Client: How does a binder grip a site where greasy side chains lie beside charged ones? My target is a Terriglobus protein of the "sensors of blue light using FAD" family, possibly a single domain of it.

Target: MEYRLIYCSRNRIEGSEQQIAEEIEKILISSRRNNEQHNITGALLFNGLAFAQVLEGPRAAVEAIYATICEDNRNSHNVLLETGDIAKRDFARWSMAYSGPDSNGHLYEHLKLADVETDGAGVAKRVLDLLKSVVHAHV

Starting 77-residue minibinder: MDRRLKQIVVLFILIGGSERDPADRRLAQEMFDRLEEIYDRQKSGEEDEDFLARAEALHREYEEARRRRRRRRRRRR

In silico complex, binder last:
Amino acid sequence: MEYRLIYCSRNRIEGSEQQIAEEIEKILISSRRNNEQHNITGALLFNGLAFAQVLEGPRAAVEAIYATICEDNRNSHNVLLETGDIAKRDFARWSMAYSGPDSNGHLYEHLKLADVETDGAGVAKRVLDLLKSVVHAHV
Amino acid sequence: MDRRLKQIVVLFILIGGSERDPADRRLAQEMFDRLEEIYDRQKSGEEDEDFLARAEALHREYEEARRRRRRRRRRRR
């Protein structure tokens, strides 16, 4: 049984762009190691102000990682967008794919606040599509 | 209702964080801080039954200010 979780949160890492990038690298190293050990895959997007992330894997492992993320002072205002069982992973090749501020310019052009006014469920779908574009950019 | 407020917060932070013009980015951050305050007050249980309406009004204020800034830049050209 595969499980998926999607969330967004506010960046709380302070410092210069270089200092923030260094902290992000530490996060990626530890996350990739942990995810490999627990059969978790996913993608992380960072635009300087916010994180968006998808995690796929065993339900208990995914829920435990999210609980840790919610306690991590490097982010705040964690907003859970979607959870549920999935038949097949979309991010199976990556323990954690990553896109940072330097590479994400046109990715956000598909997000519009008008989506909230029409269908609340549409936001989770659009964020998932954004995260999928992270791994498509690596092809 | 609370779910929809969360979604407005998420969209605003993602769109605002992706603004490439530094002045628009600063404007987005300022408006997000105000939206974050609305969200925190709702979570703390404060009496304001119209948190969603306030968040929607703040979004409209952001868009209006952004359009006004972009018009001024065009006239300077």
């Amino acid at each position: 049984m595969e499980y998926r979780l999607i969330y967004c949160s506010r960046n709380r890492i302070e410092g210069s762009e270089q200092q923030i990038a260094e902290e992000i690298e530490k996060i990626l190293i530890s996350s990739r190691r942990n995810n490999e050990q627990h059969n978790i895959t996913g993608a992380l997007l960072f635009n300087g102000l916010a994180f968006a992330q998808v995690l796929e894997g065993p339900r208990a492992a995914v829920e435990a990682i999210y609980a840790t993320i919610c306690e991590d002072n490097r982010n705040s205002h964690n907003v859970l967008l979607e959870t549920g069982d999935i038949a097949k992973r979309d991010f199976a090749r990556w323990s954690m794919a990553y896109s940072g501020p330097d590479s994400n310019g046109h990715l956000y052009e598909h997000l519009k606040l008008a989506d909230v006014e029409t269908d609340g469920a549409g936001v989770a779908k659009r964020v998932l599509d954004l995260l999928k574009s992270v791994v498509h950019a690596h092809v | 209702m609370d779910r929809r407020l969360k979604q407005i917060v998420v969209l605003f932070i993602l769109i605002g964080g992706s603004e490439r013009d530094p002045a628009d980015r600063r404007l987005a951050q300022e408006m997000f801080d105000r939206l974050e305050e609305i969200y925190d007050r709702q979570k703390s249980g404060e009496e304001d039954e119209d948190f969603l309406a306030r968040a929607e009004a703040l979004h409209r204020e952001y868009e209006e200010a952004r359009r006004r800034r972009r018009r001024r830049r065009r006239r300077r050209r």

Consultant: It has to cover nonpolar surface without cutting charges off from water. Initially, the binder's first helix lies across the target's Cys8, Val79, Leu111 and Val123, while its second offers acids to the target's Arg10 and Arg12. The structures and outcomes I describe are a model's predictions, plausible but unverified by experiment. Each step is judged against the incumbent, the best design so far.

Client: Characterise the binding outcome of I13W.

Consultant: Predicted binding improves. In the first helix, Ile13 touches the target's Arg10, Leu49 and Ala50. Tryptophan gives up Leu49 but adds Cys8, Ser9, His77 and Val79, so its broad ring probably covers surface that isoleucine cannot reach. The binder's Arg25 and Phe32 also pick up Leu49. This becomes the incumbent.

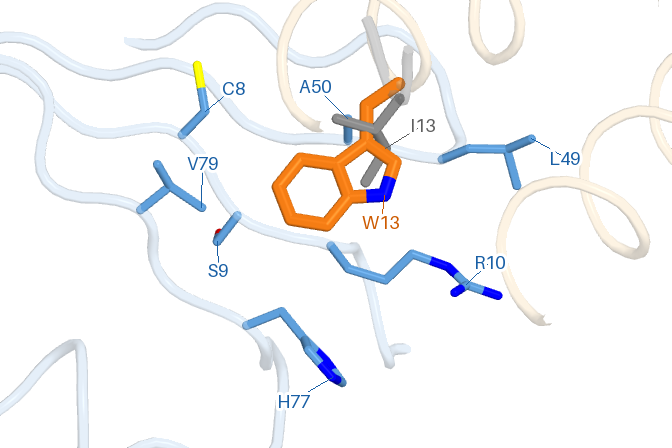
I13W, with the old side chain gray, the new one orange and target residues, including Cys8, Arg10, His77 and Val79, blue. The close-ups each come from a single predicted structure, whose polar contacts are dashed; the text goes by what most predictions agree on, which may be fewer bonds.

Client: Does the L5A variant lose or gain affinity?

Consultant: It loses predicted affinity. Neither side chain at this first-helix position steadily touches the target. The binder's Arg25 slips off the target's Leu49, but the contacts offer no clear cause.

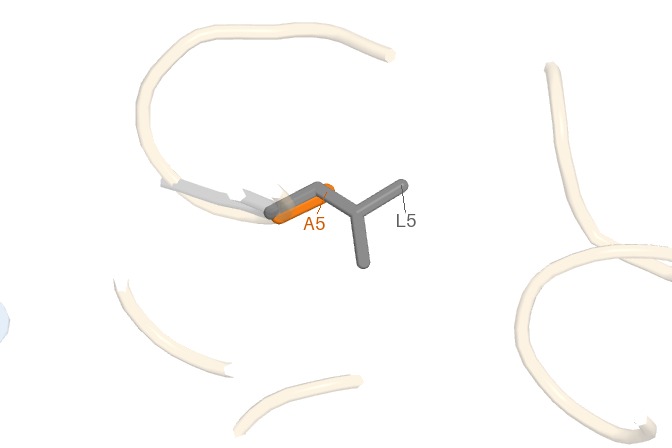
L5A, with no target residue close enough to draw.

Client: Tighter or looser after A28I?

Consultant: Looser, in the model. This second-helix position makes no lasting target contact before or after. Isoleucine favors a helix less than alanine does, which might matter.

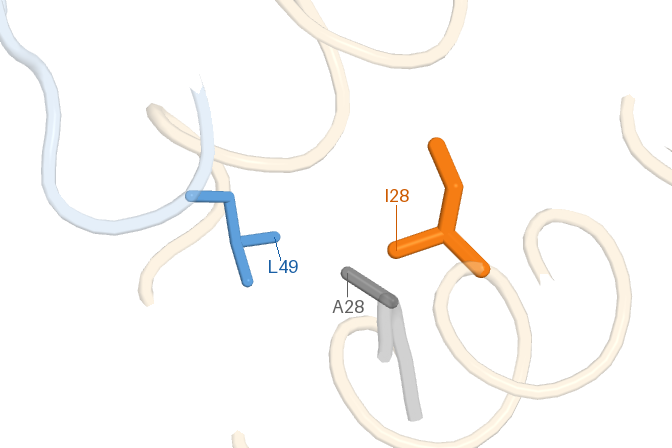
A28I beside the target's Leu49.

Client: Does I8D reduce affinity?

Consultant: Yes, computed affinity falls. Ile8, in the first helix, rests against the target's Leu113, and aspartate loses that contact. A short, charged side chain is probably a poor partner for leucine.

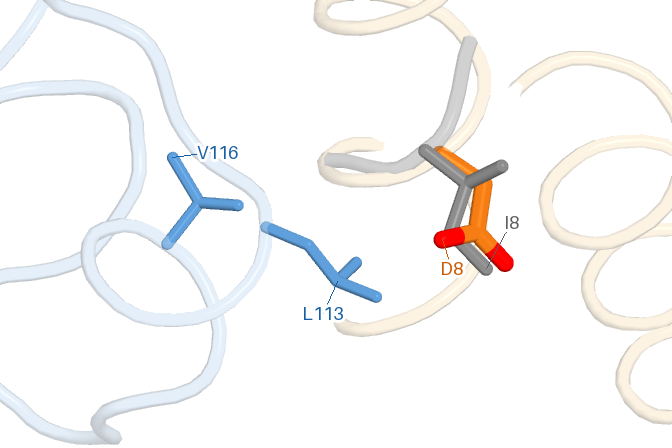
I8D with the target's Leu113 and Val116.

Client: Where does S18D stand against the incumbent?

Consultant: Behind it, by prediction. Both residues meet the target's Tyr108 from the end of the first helix, but the binder's Trp13 loses the target's Cys8. A negative charge may be unwelcome beside the aromatic ring.

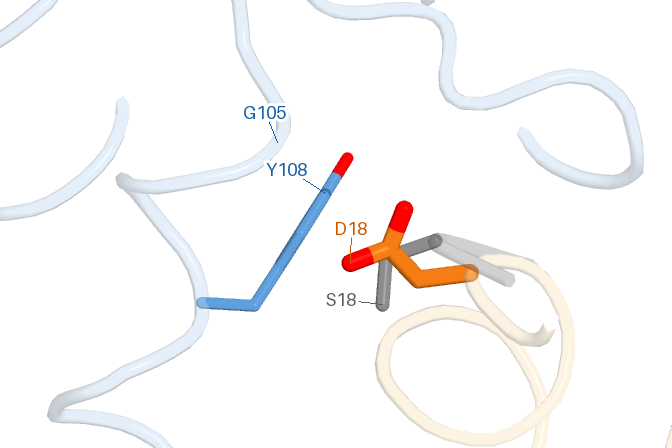
S18D near the target's Gly105 and Tyr108.

Client: How would you characterise I15L together with R25N?

Consultant: Modelled binding is impaired. Leucine keeps the first-helix contact that Ile15 makes with the target's Leu111, while in the second helix the shorter asparagine hardly reaches the target's Leu49, where Arg25 rests. Either replacement could be responsible.

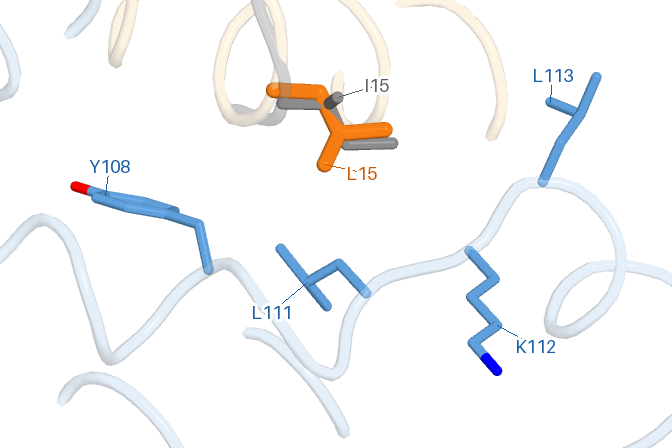
I15L among the target's Tyr108, Leu111, Lys112 and Leu113.

Client: Is affinity lost or gained with K6F?

Consultant: Lost, the model suggests. Like Lys6, phenylalanine lies against the target's Val79, so the ring finds no new partner. The binder's Arg4 and Gln7 gain contacts, but its Arg25 and Glu36 lose packing against the target's Leu49 and Arg10, respectively. The trade appears unfavorable.

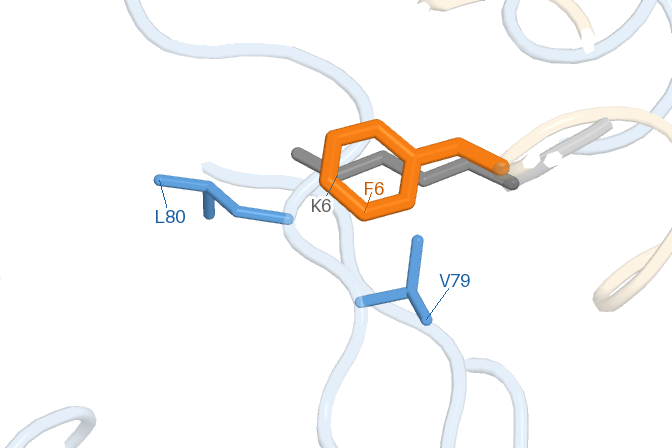
K6F beside the target's Val79 and Leu80.

Client: Is W13R tighter or looser?

Consultant: Predicted to be looser. Arginine retains the target's Ser9, Ala50 and His77 and makes hydrogen bonds involving Asn47 and the His77 backbone, but abandons Cys8, Arg10 and Val79. Those bonds apparently cannot replace the ring's coverage, and a positive charge near Arg10 may add a cost.

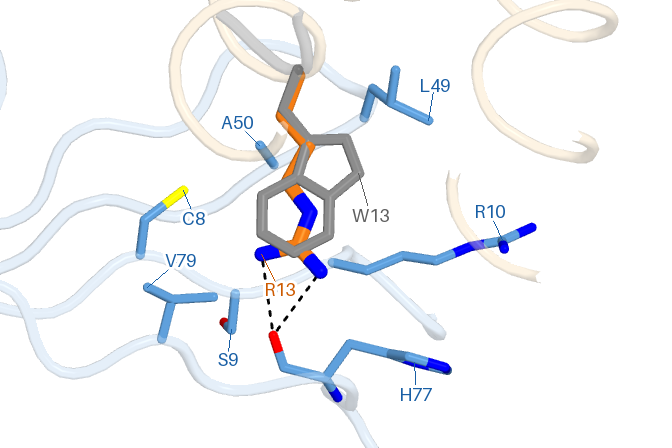
W13R with the target's Cys8, Arg10, Ala50, His77 and Val79.

Client: Does L14V weaken binding?

Consultant: Yes, expected affinity decreases. In the first helix, Leu14 touches the target's Tyr108 and Leu111, and its backbone hydrogen-bonds to Asn47. Valine keeps only Leu111. The binder shifts, and its Leu11, Arg25 and His59 lose contacts too, suggesting that leucine's reach helps seat the helix.

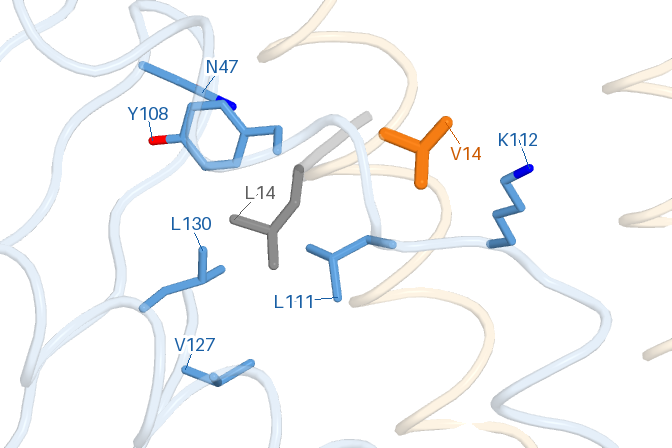
L14V near the target's Asn47, Tyr108 and Leu111.

Client: Where does F32A stand?

Consultant: Far ahead of the incumbent in predicted binding. Phe32, in the second helix, presses on the target's Arg10 and Leu49. Alanine touches only Leu49, which the binder's Trp13 now reaches as well. I infer that removing the ring relieves crowding and lets the tryptophan settle. The binder's Arg25 leaves Leu49 here too, so that loss alone is a weak explanation for the earlier setbacks. The new incumbent carries I13W and F32A.

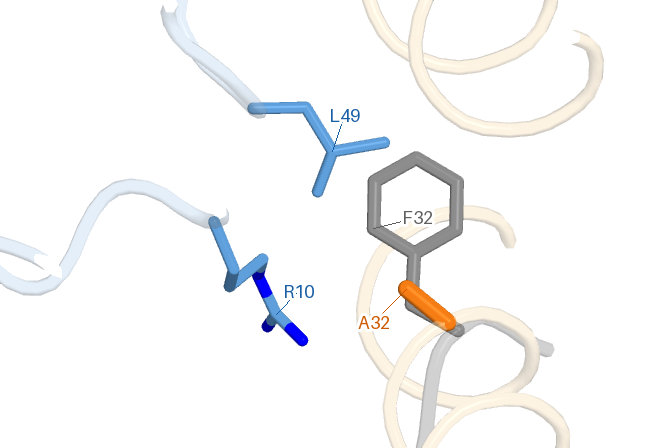
F32A beside the target's Arg10 and Leu49.

Client: Characterise V10D combined with Y39L.

Consultant: Predicted binding is severely impaired. Beforehand, the first helix's Val10 nestles among the target's Cys8, Val79, Leu81 and Val123, and the second helix's Tyr39 touches Val79. Afterwards, the model cannot place the binder reliably. Burying a carboxylate in that greasy patch is a plausible cause, but the two replacements are not separated.

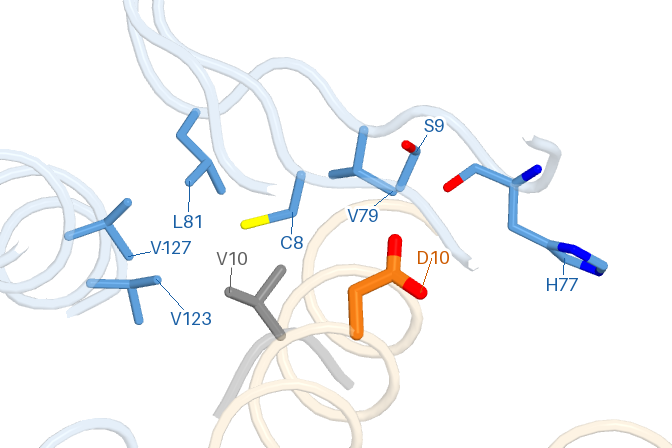
V10D among the target's Cys8, Val79, Leu81 and Val123.

Client: Do F12I and Q29R together lose or gain affinity?

Consultant: They gain it, in the prediction. Position 12, in the first helix, only grazes the target with either residue. In the second helix, Arg29 lies against the target's Leu49, which glutamine merely brushes, although it brings a like charge near the target's Arg10. The binder's Arg4, Leu11 and Ile15 gain contacts with the target's Val116 backbone, Asp115 and Leu113, respectively. Better packing may outweigh the repulsion. Neither replacement can be credited alone, and both join the incumbent.

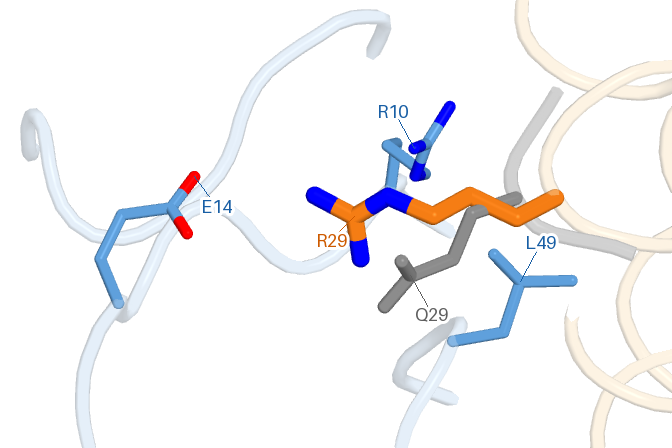
Q29R with the target's Arg10, Glu14 and Leu49.

Client: Tighter or looser with E63D?

Consultant: Neither, really, as modelled. Both acids touch the target's Leu113 from the third helix, so the extra length seems unimportant. The incumbent keeps Glu63.

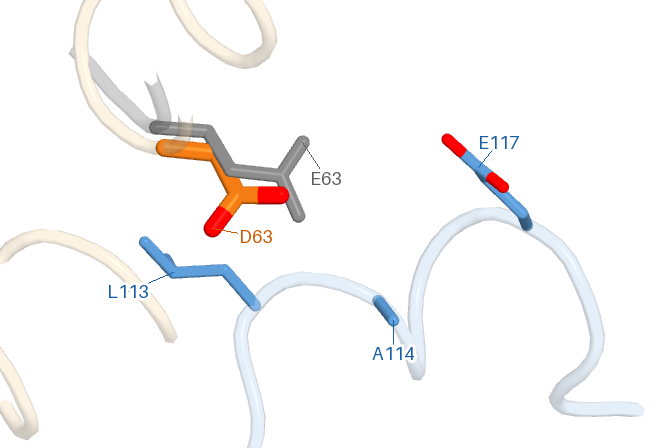
E63D near the target's Leu113, Ala114 and Glu117.

Client: Does A32I reduce affinity?

Consultant: Yes, predicted affinity drops sharply. Isoleucine contacts the target's Arg10 in place of Leu49. The binder's Trp13 and Arg29 also lose Leu49, and its Leu11 loses the target's Asp115. Alanine outperforms both larger residues tried here, which suggests that bulk obstructs neighboring packing.

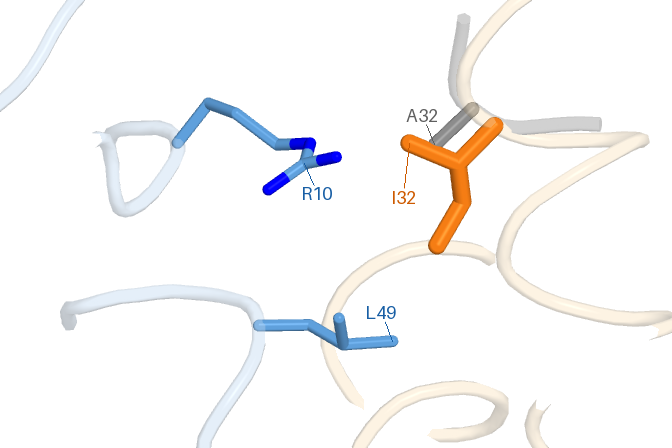
A32I beside the target's Arg10 and Leu49.

Client: Where does K6N with E36S stand?

Consultant: Behind the incumbent, the model predicts. Asn6 touches the target's Val79 and Leu81 but lacks the hydrogen bond that Lys6 now makes to the Leu80 backbone. In the second helix, Ser36 hydrogen-bonds to the target's Arg10, but Glu36's salt bridges to Arg10 and Arg12 are gone. The binder's Arg4 and Ile8 also leave the target's Val116. Lost charge pairing may matter, though either replacement could contribute.

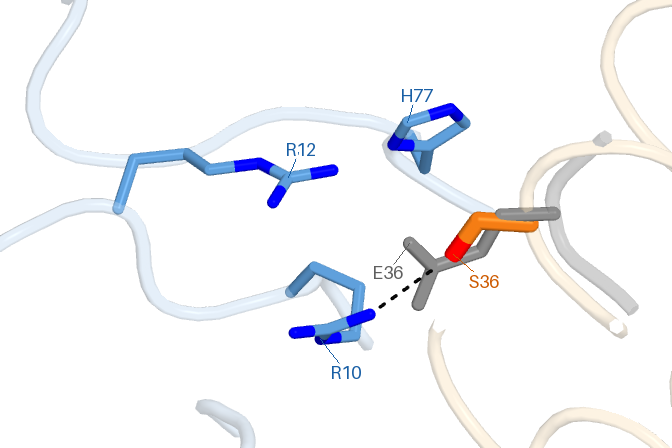
E36S with the target's Arg10, Arg12 and His77.

Client: What is the binding outcome of S18N with H59I?

Consultant: Predicted binding is essentially unchanged. Asn18 keeps serine's contact with the target's Tyr108. In the third helix, Ile59 still touches the target's Leu113 but loses histidine's hydrogen bond to that residue's backbone and its contact with Val116. Both replacements may be tolerated, or their effects may cancel. The incumbent stays.

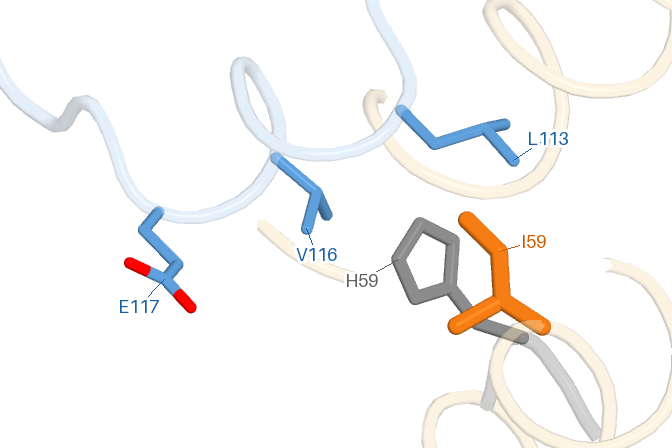
H59I near the target's Leu113, Val116 and Glu117.

Client: Which design is best overall?

Consultant: The one carrying F12I, I13W, Q29R and F32A. Its interface is modelled with confidence, and its predicted binding is far better than the starting design's.

Final sequence: MDRRLKQIVVLIWLIGGSERDPADRRLAREMADRLEEIYDRQKSGEEDEDFLARAEALHREYEEARRRRRRRRRRRR

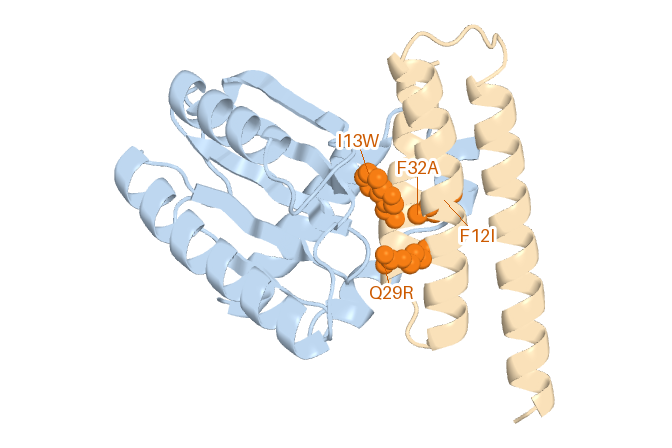
The final complex, with the target pale blue, the binder pale orange and side chains that differ from the start as orange spheres.

Client: What does this target want from a binder?

Consultant: The predictions favor a first helix with a well-fitted nonpolar face. That means a broad aromatic at binder position 13, spanning the target's Cys8, Arg10, His77 and Val79, leucine's reach at 14 toward Tyr108 and Leu111, and a hydrophobic residue at 8 near Leu113 and Val116. Valine at 10 also looks worth keeping, though it is only changed as part of a pair.

In the second helix, they favor a small residue at 32, leaving room around the target's Leu49. The best design also keeps acids at 33 and 36 facing the target's arginines, and carries Ile12 and Arg29, whose support is joint. Position 63 accepts either acid.

The predictions argue against bulk at 32, arginine at 13, valine at 14, phenylalanine at 6, and aspartate at 8, 18 and probably 10. They also favor keeping Leu5 and Ala28, even though neither steadily touches the target.